A proline in a surface loop marks this site on a bacterial NUDIX hydrolase, with a second proline-bearing loop and several aromatic side chains nearby. The binder is a 119-residue nanobody.

Target sequence: MHAQPKLTVDAVVFDGEDRLLLIKRKSAPFKGYYALPGGFVEVGETVEQAACRELMEETGVTAKKPQLVGIYSAPGRDPRGHVVSIAFLMELTKATAKAGDDAAAAEFVTDWRSKQLAFDHNKIVSDAVALRRERRK

Starting binder: QVQLQESGGGLVQAGGSLRLSCAASGSTSNIYEMGWYRQAPGKLRELVAAITTLDFTQYADSVKGRFTISRDNAKNTVYLQMNSLKAEDTAVYYCNAETFVDTKDYSYWGQGTQVTVSS

Backbone model:
Amino acid sequence: MHAQPKLTVDAVVFDGEDRLLLIKRKSAPFKGYYALPGGFVEVGETVEQAACRELMEETGVTAKKPQLVGIYSAPGRDPRGHVVSIAFLMELTKATAKAGDDAAAAEFVTDWRSKQLAFDHNKIVSDAVALRRERRK
Amino acid sequence: QVQLQESGGGLVQAGGSLRLSCAASGSTSNIYEMGWYRQAPGKLRELVAAITTLDFTQYADSVKGRFTISRDNAKNTVYLQMNSLKAEDTAVYYCNAETFVDTKDYSYWGQGTQVTVSS
Repeated sequence: MHAQPKLTVDAVVFDGEDRLLLIKRKSAPFKGYYALPGGFVEVGETVEQAACRELMEETGVTAKKPQLVGIYSAPGRDPRGHVVSIAFLMELTKATAKAGDDAAAAEFVTDWRSKQLAFDHNKIVSDAVALRRERRK
Repeated sequence: QVQLQESGGGLVQAGGSLRLSCAASGSTSNIYEMGWYRQAPGKLRELVAAITTLDFTQYADSVKGRFTISRDNAKNTVYLQMNSLKAEDTAVYYCNAETFVDTKDYSYWGQGTQVTVSS
């Protein structure tokens, strides 16, 4: 059997007050850091379905209209091994956030621009902001 | 299975320095992070410093600028250089290794080494 990259998704969700939905990581790597909600894609689902599922599981939040932000595939972006992430900008449909089993906390964060996020998530958020700005034109 | 062997603890005067070492053996190929936690009497174990196989480092705020974590890949060994030690640094220091196998994390811990900083 040959080693293969693993596939994950990440969700970027803003509320109506320009707060960003983030979780605090419960486990290494980046334990205690803020991160985007996300996780591994399971066999039998689309990447859009994985993003919605992980968002609900980790935060209790529902969102719709996943819009591709990008594919983040640098081999060294995750210290656990070769992991590719597909990131989506999504529209909030229910605003009640609560932490799931894999997160220490889930919240809409006001000062998200000042947070050092896990992995390459600061780049993902920057790209999502640019996409969001283009959609508003 | 991963075994962790710590060394370098001891008694030191405030303002002094110590260097802790931790060598990993056994099934080490899936280790992605090693680090140091500490526990003082009556307190919860807290992260002191960690380093990943990609050389990302993380430090507790209370030790930033005074402690430096480093690693030697060839020996599966991490070091904690502790400078400008304070009485508040007195604790048992535990080496930790994190492994990732089939999308699951497994944690391994050393037996701990006492660091005592006298005033």

Numbering runs sequentially along each chain rather than by an antibody scheme. All structures and outcomes here are computed predictions, untested by experiment.

At the start, the binder's CDR1 lies against target A28, P29, P79 and R80. CDR2 runs from target G76 and P79 to F30, K31 and Y33, while CDR3 reaches A28, R80 and the strand residues K6 and F40. Each step edits the current lead and is compared with it.

## Step 1: T99V

T99V probably leaves the binder holding the target about as tightly as before. Neither threonine nor the similarly shaped valine makes steady target contact from this CDR3 position. The starting design remains the current lead.

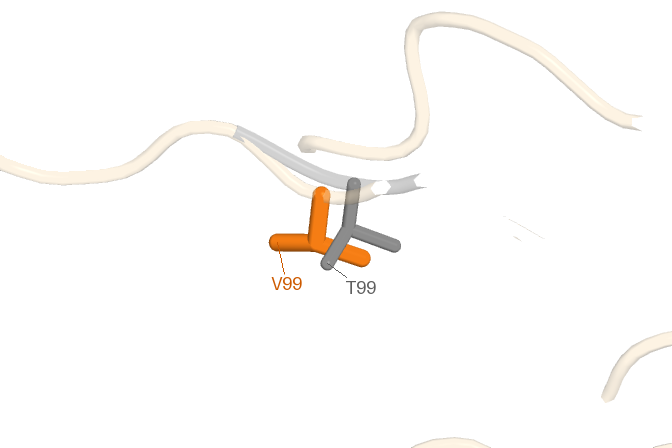
T99V, with no target residue close enough to draw; close-ups show old side chains in gray, new ones in orange and target residues in blue. In every panel, a dashed line is a polar contact in that particular model; the text follows the consensus of the predictions, so the two can differ.

## Step 2: Y32K+T103S

With Y32K+T103S, predicted binding weakens. Binder Y32 had rested against target A28, P29, P79 and R80 and hydrogen-bonded to the A28 backbone, while T103 met K6 and F40. The variant cannot be placed reliably. Replacing a ring with a positive charge beside R80 may be costly, but the edits are not separated, and neither is kept.

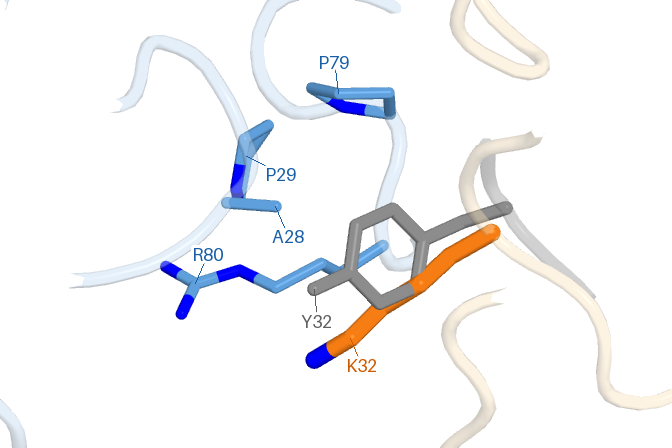
Y32K, overlaid on the earlier design's pose, with target A28, P29, P79 and R80.

## Step 3: E33L+D105W

After E33L+D105W, the binder likely binds much more loosely. Binder E33 in CDR1 had only grazed target A28, P29 and F30, and D105 in CDR3 had grazed A28 and R80. Both acids become hydrophobic, and no dependable pose emerges. Such faint contacts do not explain the loss, and the pair is dropped.

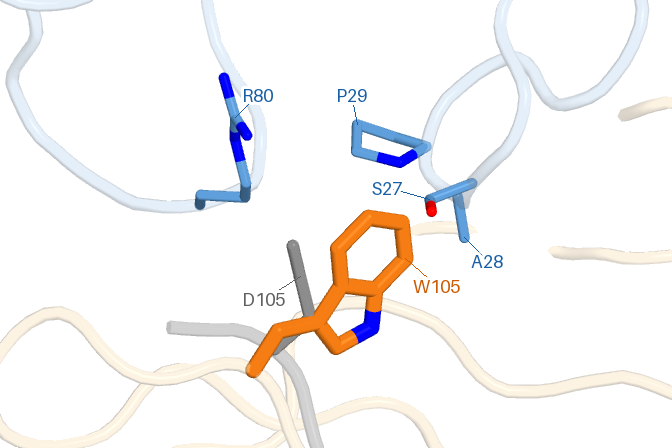
D105W, overlaid on the earlier design's pose, with target S27, A28, P29 and R80.

## Step 4: T99V+T103Y

Carrying T99V+T103Y, the binder is predicted to engage the target far more readily. V99 still makes no steady contact and was neutral alone, which points to T103Y. Tyrosine meets target K6 and F40 as threonine did, but its ring plausibly covers more of the phenyl ring and the lysine's hydrocarbon stem. Both edits enter the current lead.

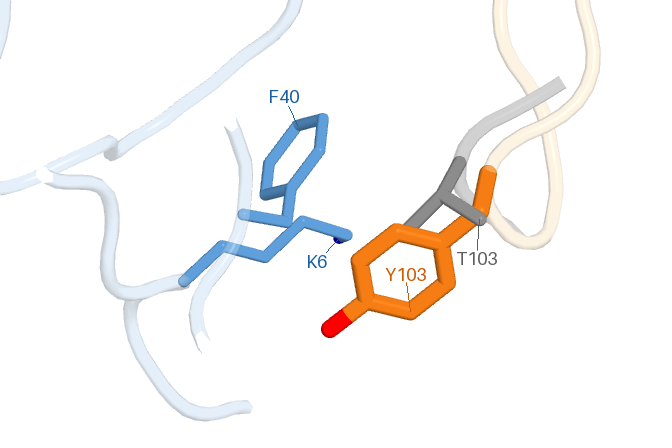
T103Y with target K6 and F40.

## Step 5: Y32F

The Y32F form is expected to grip the target more tightly. The ring keeps its contacts with target A28, P29, P79 and R80, although the hydrogen bond to the A28 backbone disappears. This proline-lined spot seems to value the nonpolar ring, while the hydroxyl may not repay the cost of leaving water. F32 is carried forward.

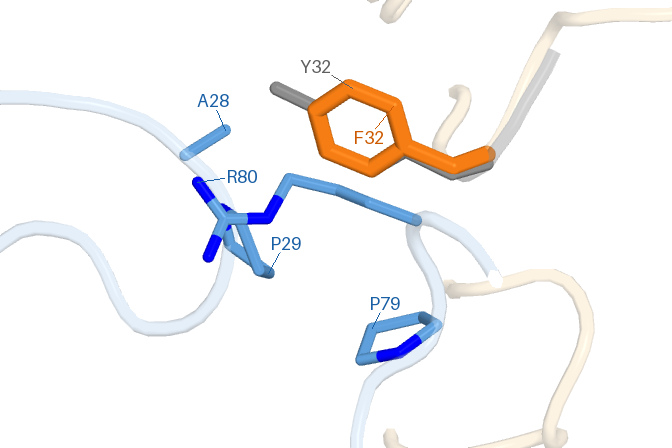
Y32F with target A28, P29, P79 and R80.

## Step 6: T53S+Y103T

T53S+Y103T is predicted to be unfavorable for binding. In CDR2, serine retains the hydrogen bond from position 53 to the backbone of target P79. T103 still touches target K6 and F40, but giving up the ring reverses the likely gain of step 4. The current lead stands.

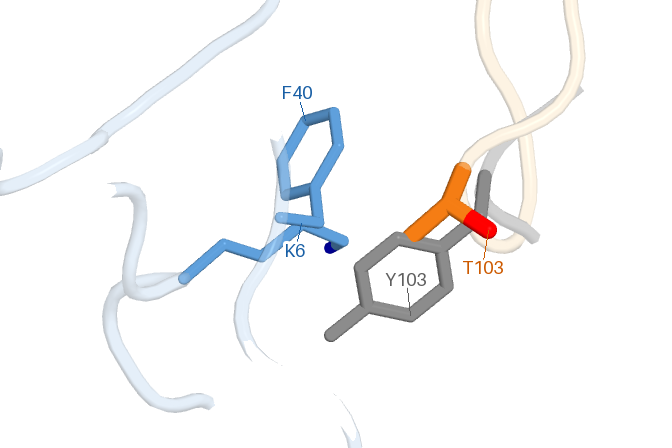
Y103T with target K6 and F40.

## Step 7: T53S

On its own, T53S probably leaves binding about as tight. The hydrogen bond to the target P79 backbone persists, so threonine's methyl group appears dispensable. This implicates Y103T in the previous loss. The current lead keeps T53.

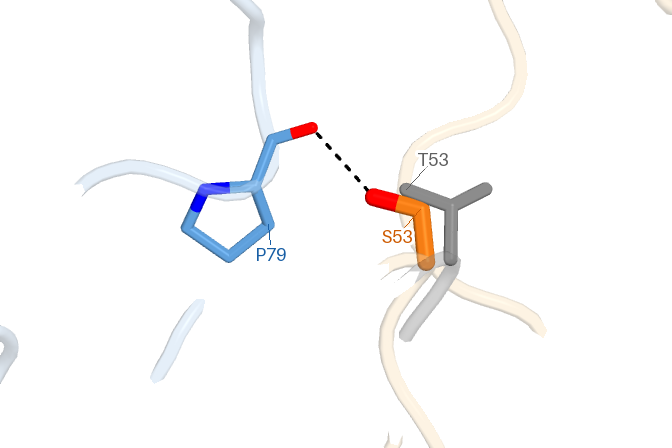
T53S with target P79.

## Step 8: F32N

For F32N, computed binding falls far below that of the current lead. Asparagine touches target P79 and R80 but loses A28 and P29, and binder T53 loses its hydrogen bond to P79. A small polar side chain apparently cannot bridge the two target loops as a ring does. F32 stays.

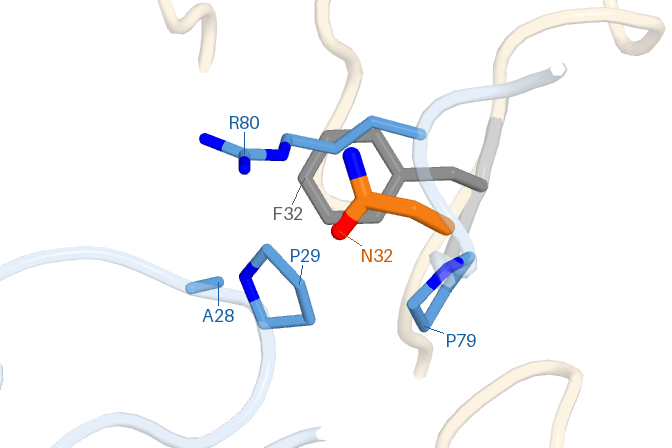
F32N with target A28, P29, P79 and R80.

## Step 9: Y103W

After Y103W, the binder likely holds on much more loosely. Tryptophan meets the same target residues, K6 and F40, so the contacts do not explain the drop. Its larger ring system may fit less well, or tyrosine's hydroxyl may matter. Y103 is retained.

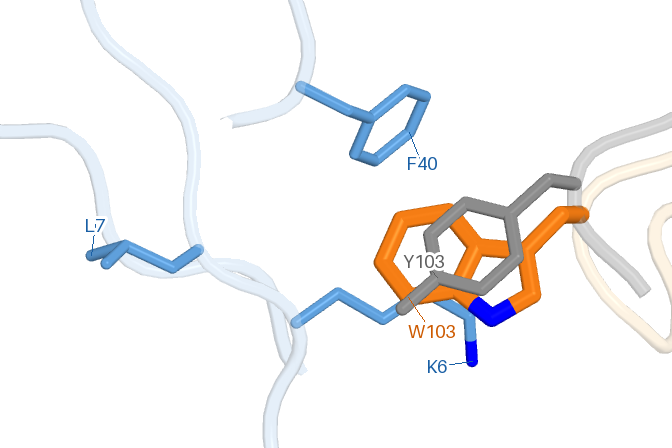
Y103W with target K6, L7 and F40.

## Step 10: T53L+Y103R

With T53L+Y103R, the modelled binder takes to the target far less readily. Leucine lacks a hydroxyl and only brushes target P79, forfeiting the hydrogen bond. R103 keeps target F40 and gains a salt bridge to E42, but both it and binder F100 lose K6. The new charge pair evidently does not offset these losses, whose shares are unknown. Neither edit is kept.

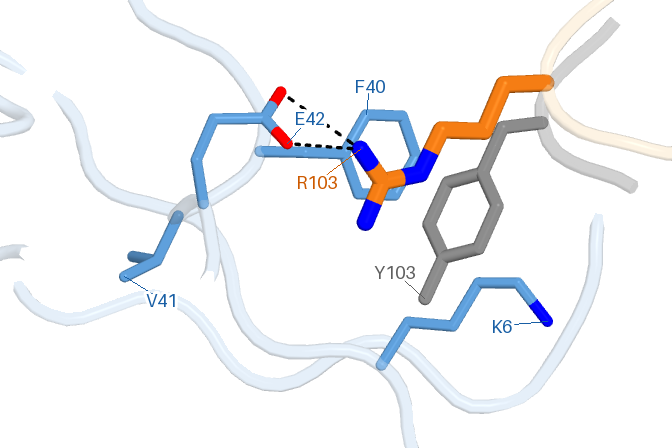
Y103R with target K6, F40, V41 and E42.

## Step 11: E33I+D105N

The E33I+D105N form is predicted to grip the target far less tightly. Binder I33 settles against target A28, where glutamate had lightly touched A28, P29 and F30. N105 trades aspartate's glancing contacts with S27, A28 and R80 for a hydrogen bond to the A28 backbone. Binder E98 meanwhile loses A28, suggesting a local rearrangement. The pair is discarded.

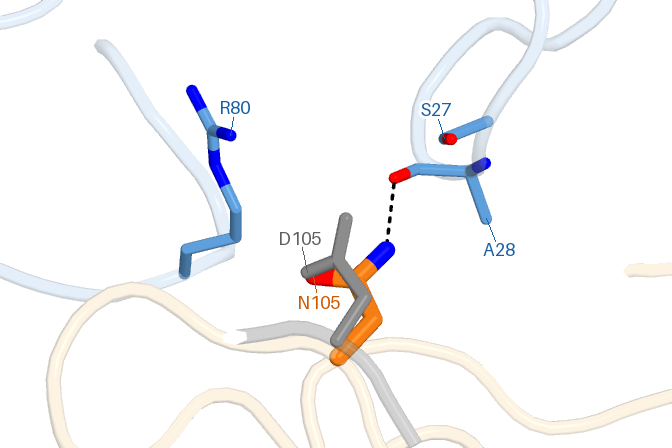
D105N with target S27, A28 and R80.

## Step 12: F100I

F100I is computed to be strongly unfavorable for binding. Binder F100 in CDR3 had contacted target K6, F40 and R80, and with isoleucine the binding mode becomes uncertain. Hydrophobicity alone seems insufficient, perhaps because a branched side chain lacks the ring's reach and flat face. F100 remains.

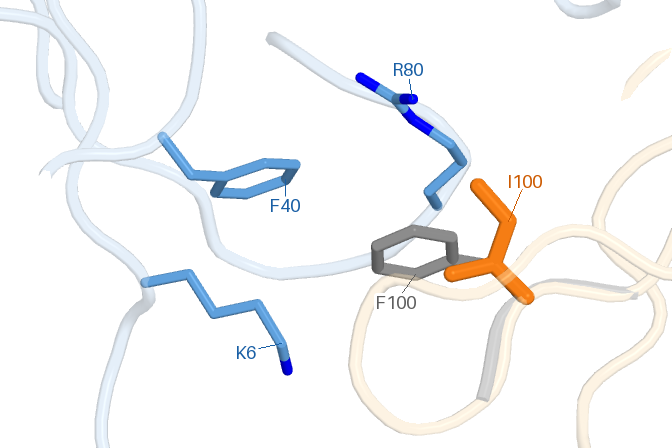
F100I, overlaid on the earlier design's pose, with target K6, F40 and R80.

## Step 13: Q58W

Q58W probably leaves the binder attached much less tightly. Tryptophan preserves this CDR2 position's contact with target Y33 but loses glutamine's hydrogen bond to the K31 backbone. The slim, flexible amide seems to suit that backbone better than a bulky ring. Q58 stays.

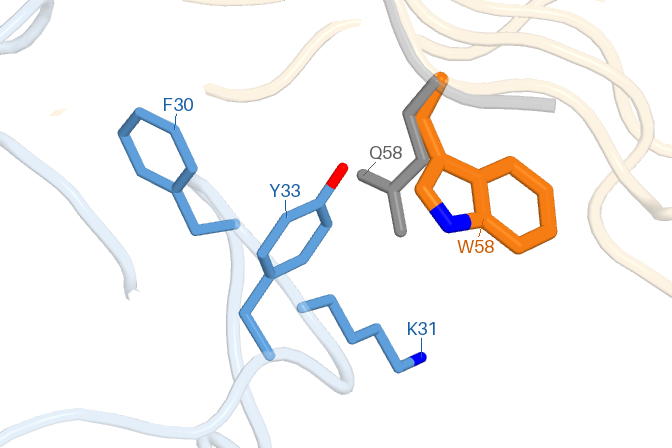
Q58W with target F30, K31 and Y33.

## Step 14: L54R+D105N

With L54R+D105N, predicted binding improves. In CDR2, R54 keeps leucine's contacts with target G76 and P79 but loses D78, and no salt bridge appears. N105 again hydrogen-bonds to the target A28 backbone, where an amide can donate a hydrogen and a carboxylate cannot. Neither edit is isolated, though the result casts suspicion on E33I in step 11. Both join the current lead.

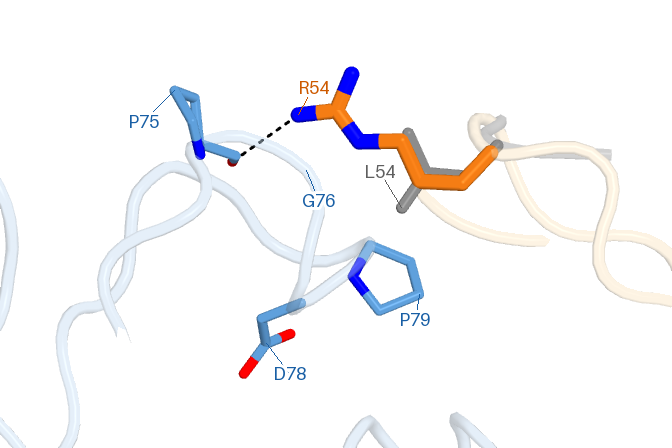
L54R with target P75, G76, D78 and P79.

## Step 15: E33Y+Q58Y

After E33Y+Q58Y, the binder likely binds far more loosely. Binder E33 had skimmed target A28, P29 and F30, while Q58 bonded to the K31 backbone and leaned on target Y33. The variant has no trustworthy placement. Losing the Q58 amide could suffice, given step 13, but E33Y may contribute. Both are rejected.

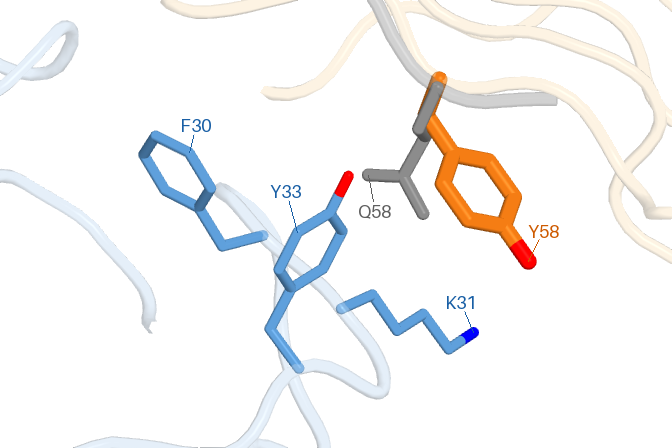
Q58Y, overlaid on the earlier design's pose, with target F30, K31 and Y33.

## Step 16: T52N+R54L

Bearing T52N+R54L, the binder is expected to engage the target less readily. N52 in CDR2 touches target P79 as threonine did, and L54 regains D78 alongside G76 and P79. These contacts do not account for the decline, and either edit could be responsible. The current lead is unchanged.

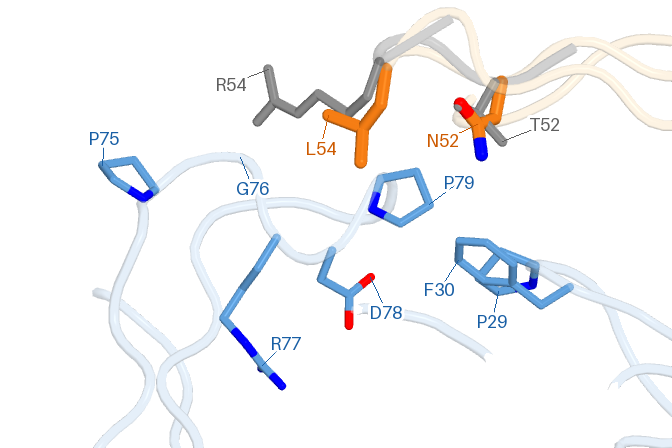
T52N+R54L with target P29, F30 and the loop from P75 to P79.

## Step 17: F100N

The F100N form is predicted to grip the target much less tightly. Asparagine retains only target R80, losing K6 and F40, and the hydrogen bond from binder T53 to P79 also vanishes. Together with F100I, this suggests that the ring anchors CDR3 and helps seat the wider interface. F100 is kept.

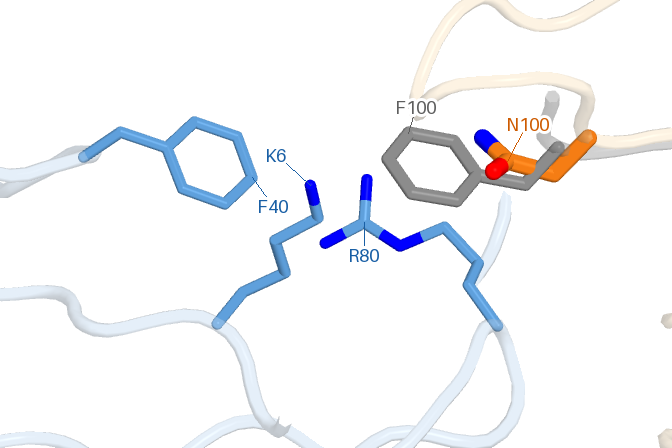
F100N with target K6, F40 and R80.

## The resulting design

The best design is that of step 14, carrying Y32F+L54R+T99V+T103Y+D105N. Its interface is modelled with confidence, and it is predicted to bind far better than the starting nanobody.

Final binder: QVQLQESGGGLVQAGGSLRLSCAASGSTSNIFEMGWYRQAPGKLRELVAAITTRDFTQYADSVKGRFTISRDNAKNTVYLQMNSLKAEDTAVYYCNAEVFVDYKNYSYWGQGTQVTVSS

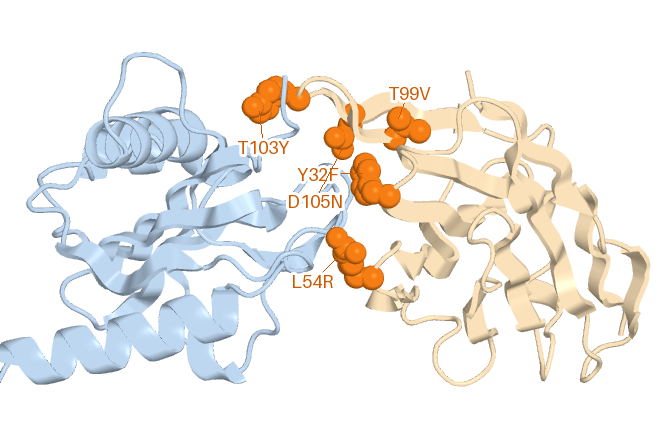
The final complex, with the target pale blue, the binder pale orange and side chains that differ from the start as orange spheres.

The predictions favor aromatic rings at three binder positions. Phenylalanine at 32 bridges target A28 and P29 to P79 and R80, outperforming tyrosine and especially asparagine. Phenylalanine at 100 spans target K6, F40 and R80, where neither isoleucine nor asparagine substitutes. Tyrosine at 103 covers target K6 and F40, apparently better than the smaller threonine or the larger tryptophan.

Around these rings, the predictions favor polar side chains that reach the target backbone: threonine or serine at binder 53 for P79, and glutamine at 58 for K31. Binder N105, which bonds to the A28 backbone, and R54, which lies against G76 and P79, are supported only as a pair. Position 99 accepts threonine or valine.

They argue against bulky rings at binder 58 and against trading established contacts for a salt bridge. Binder E33 is also best left alone, since every variant replacing it fares far worse in the predictions, although each carries a second edit.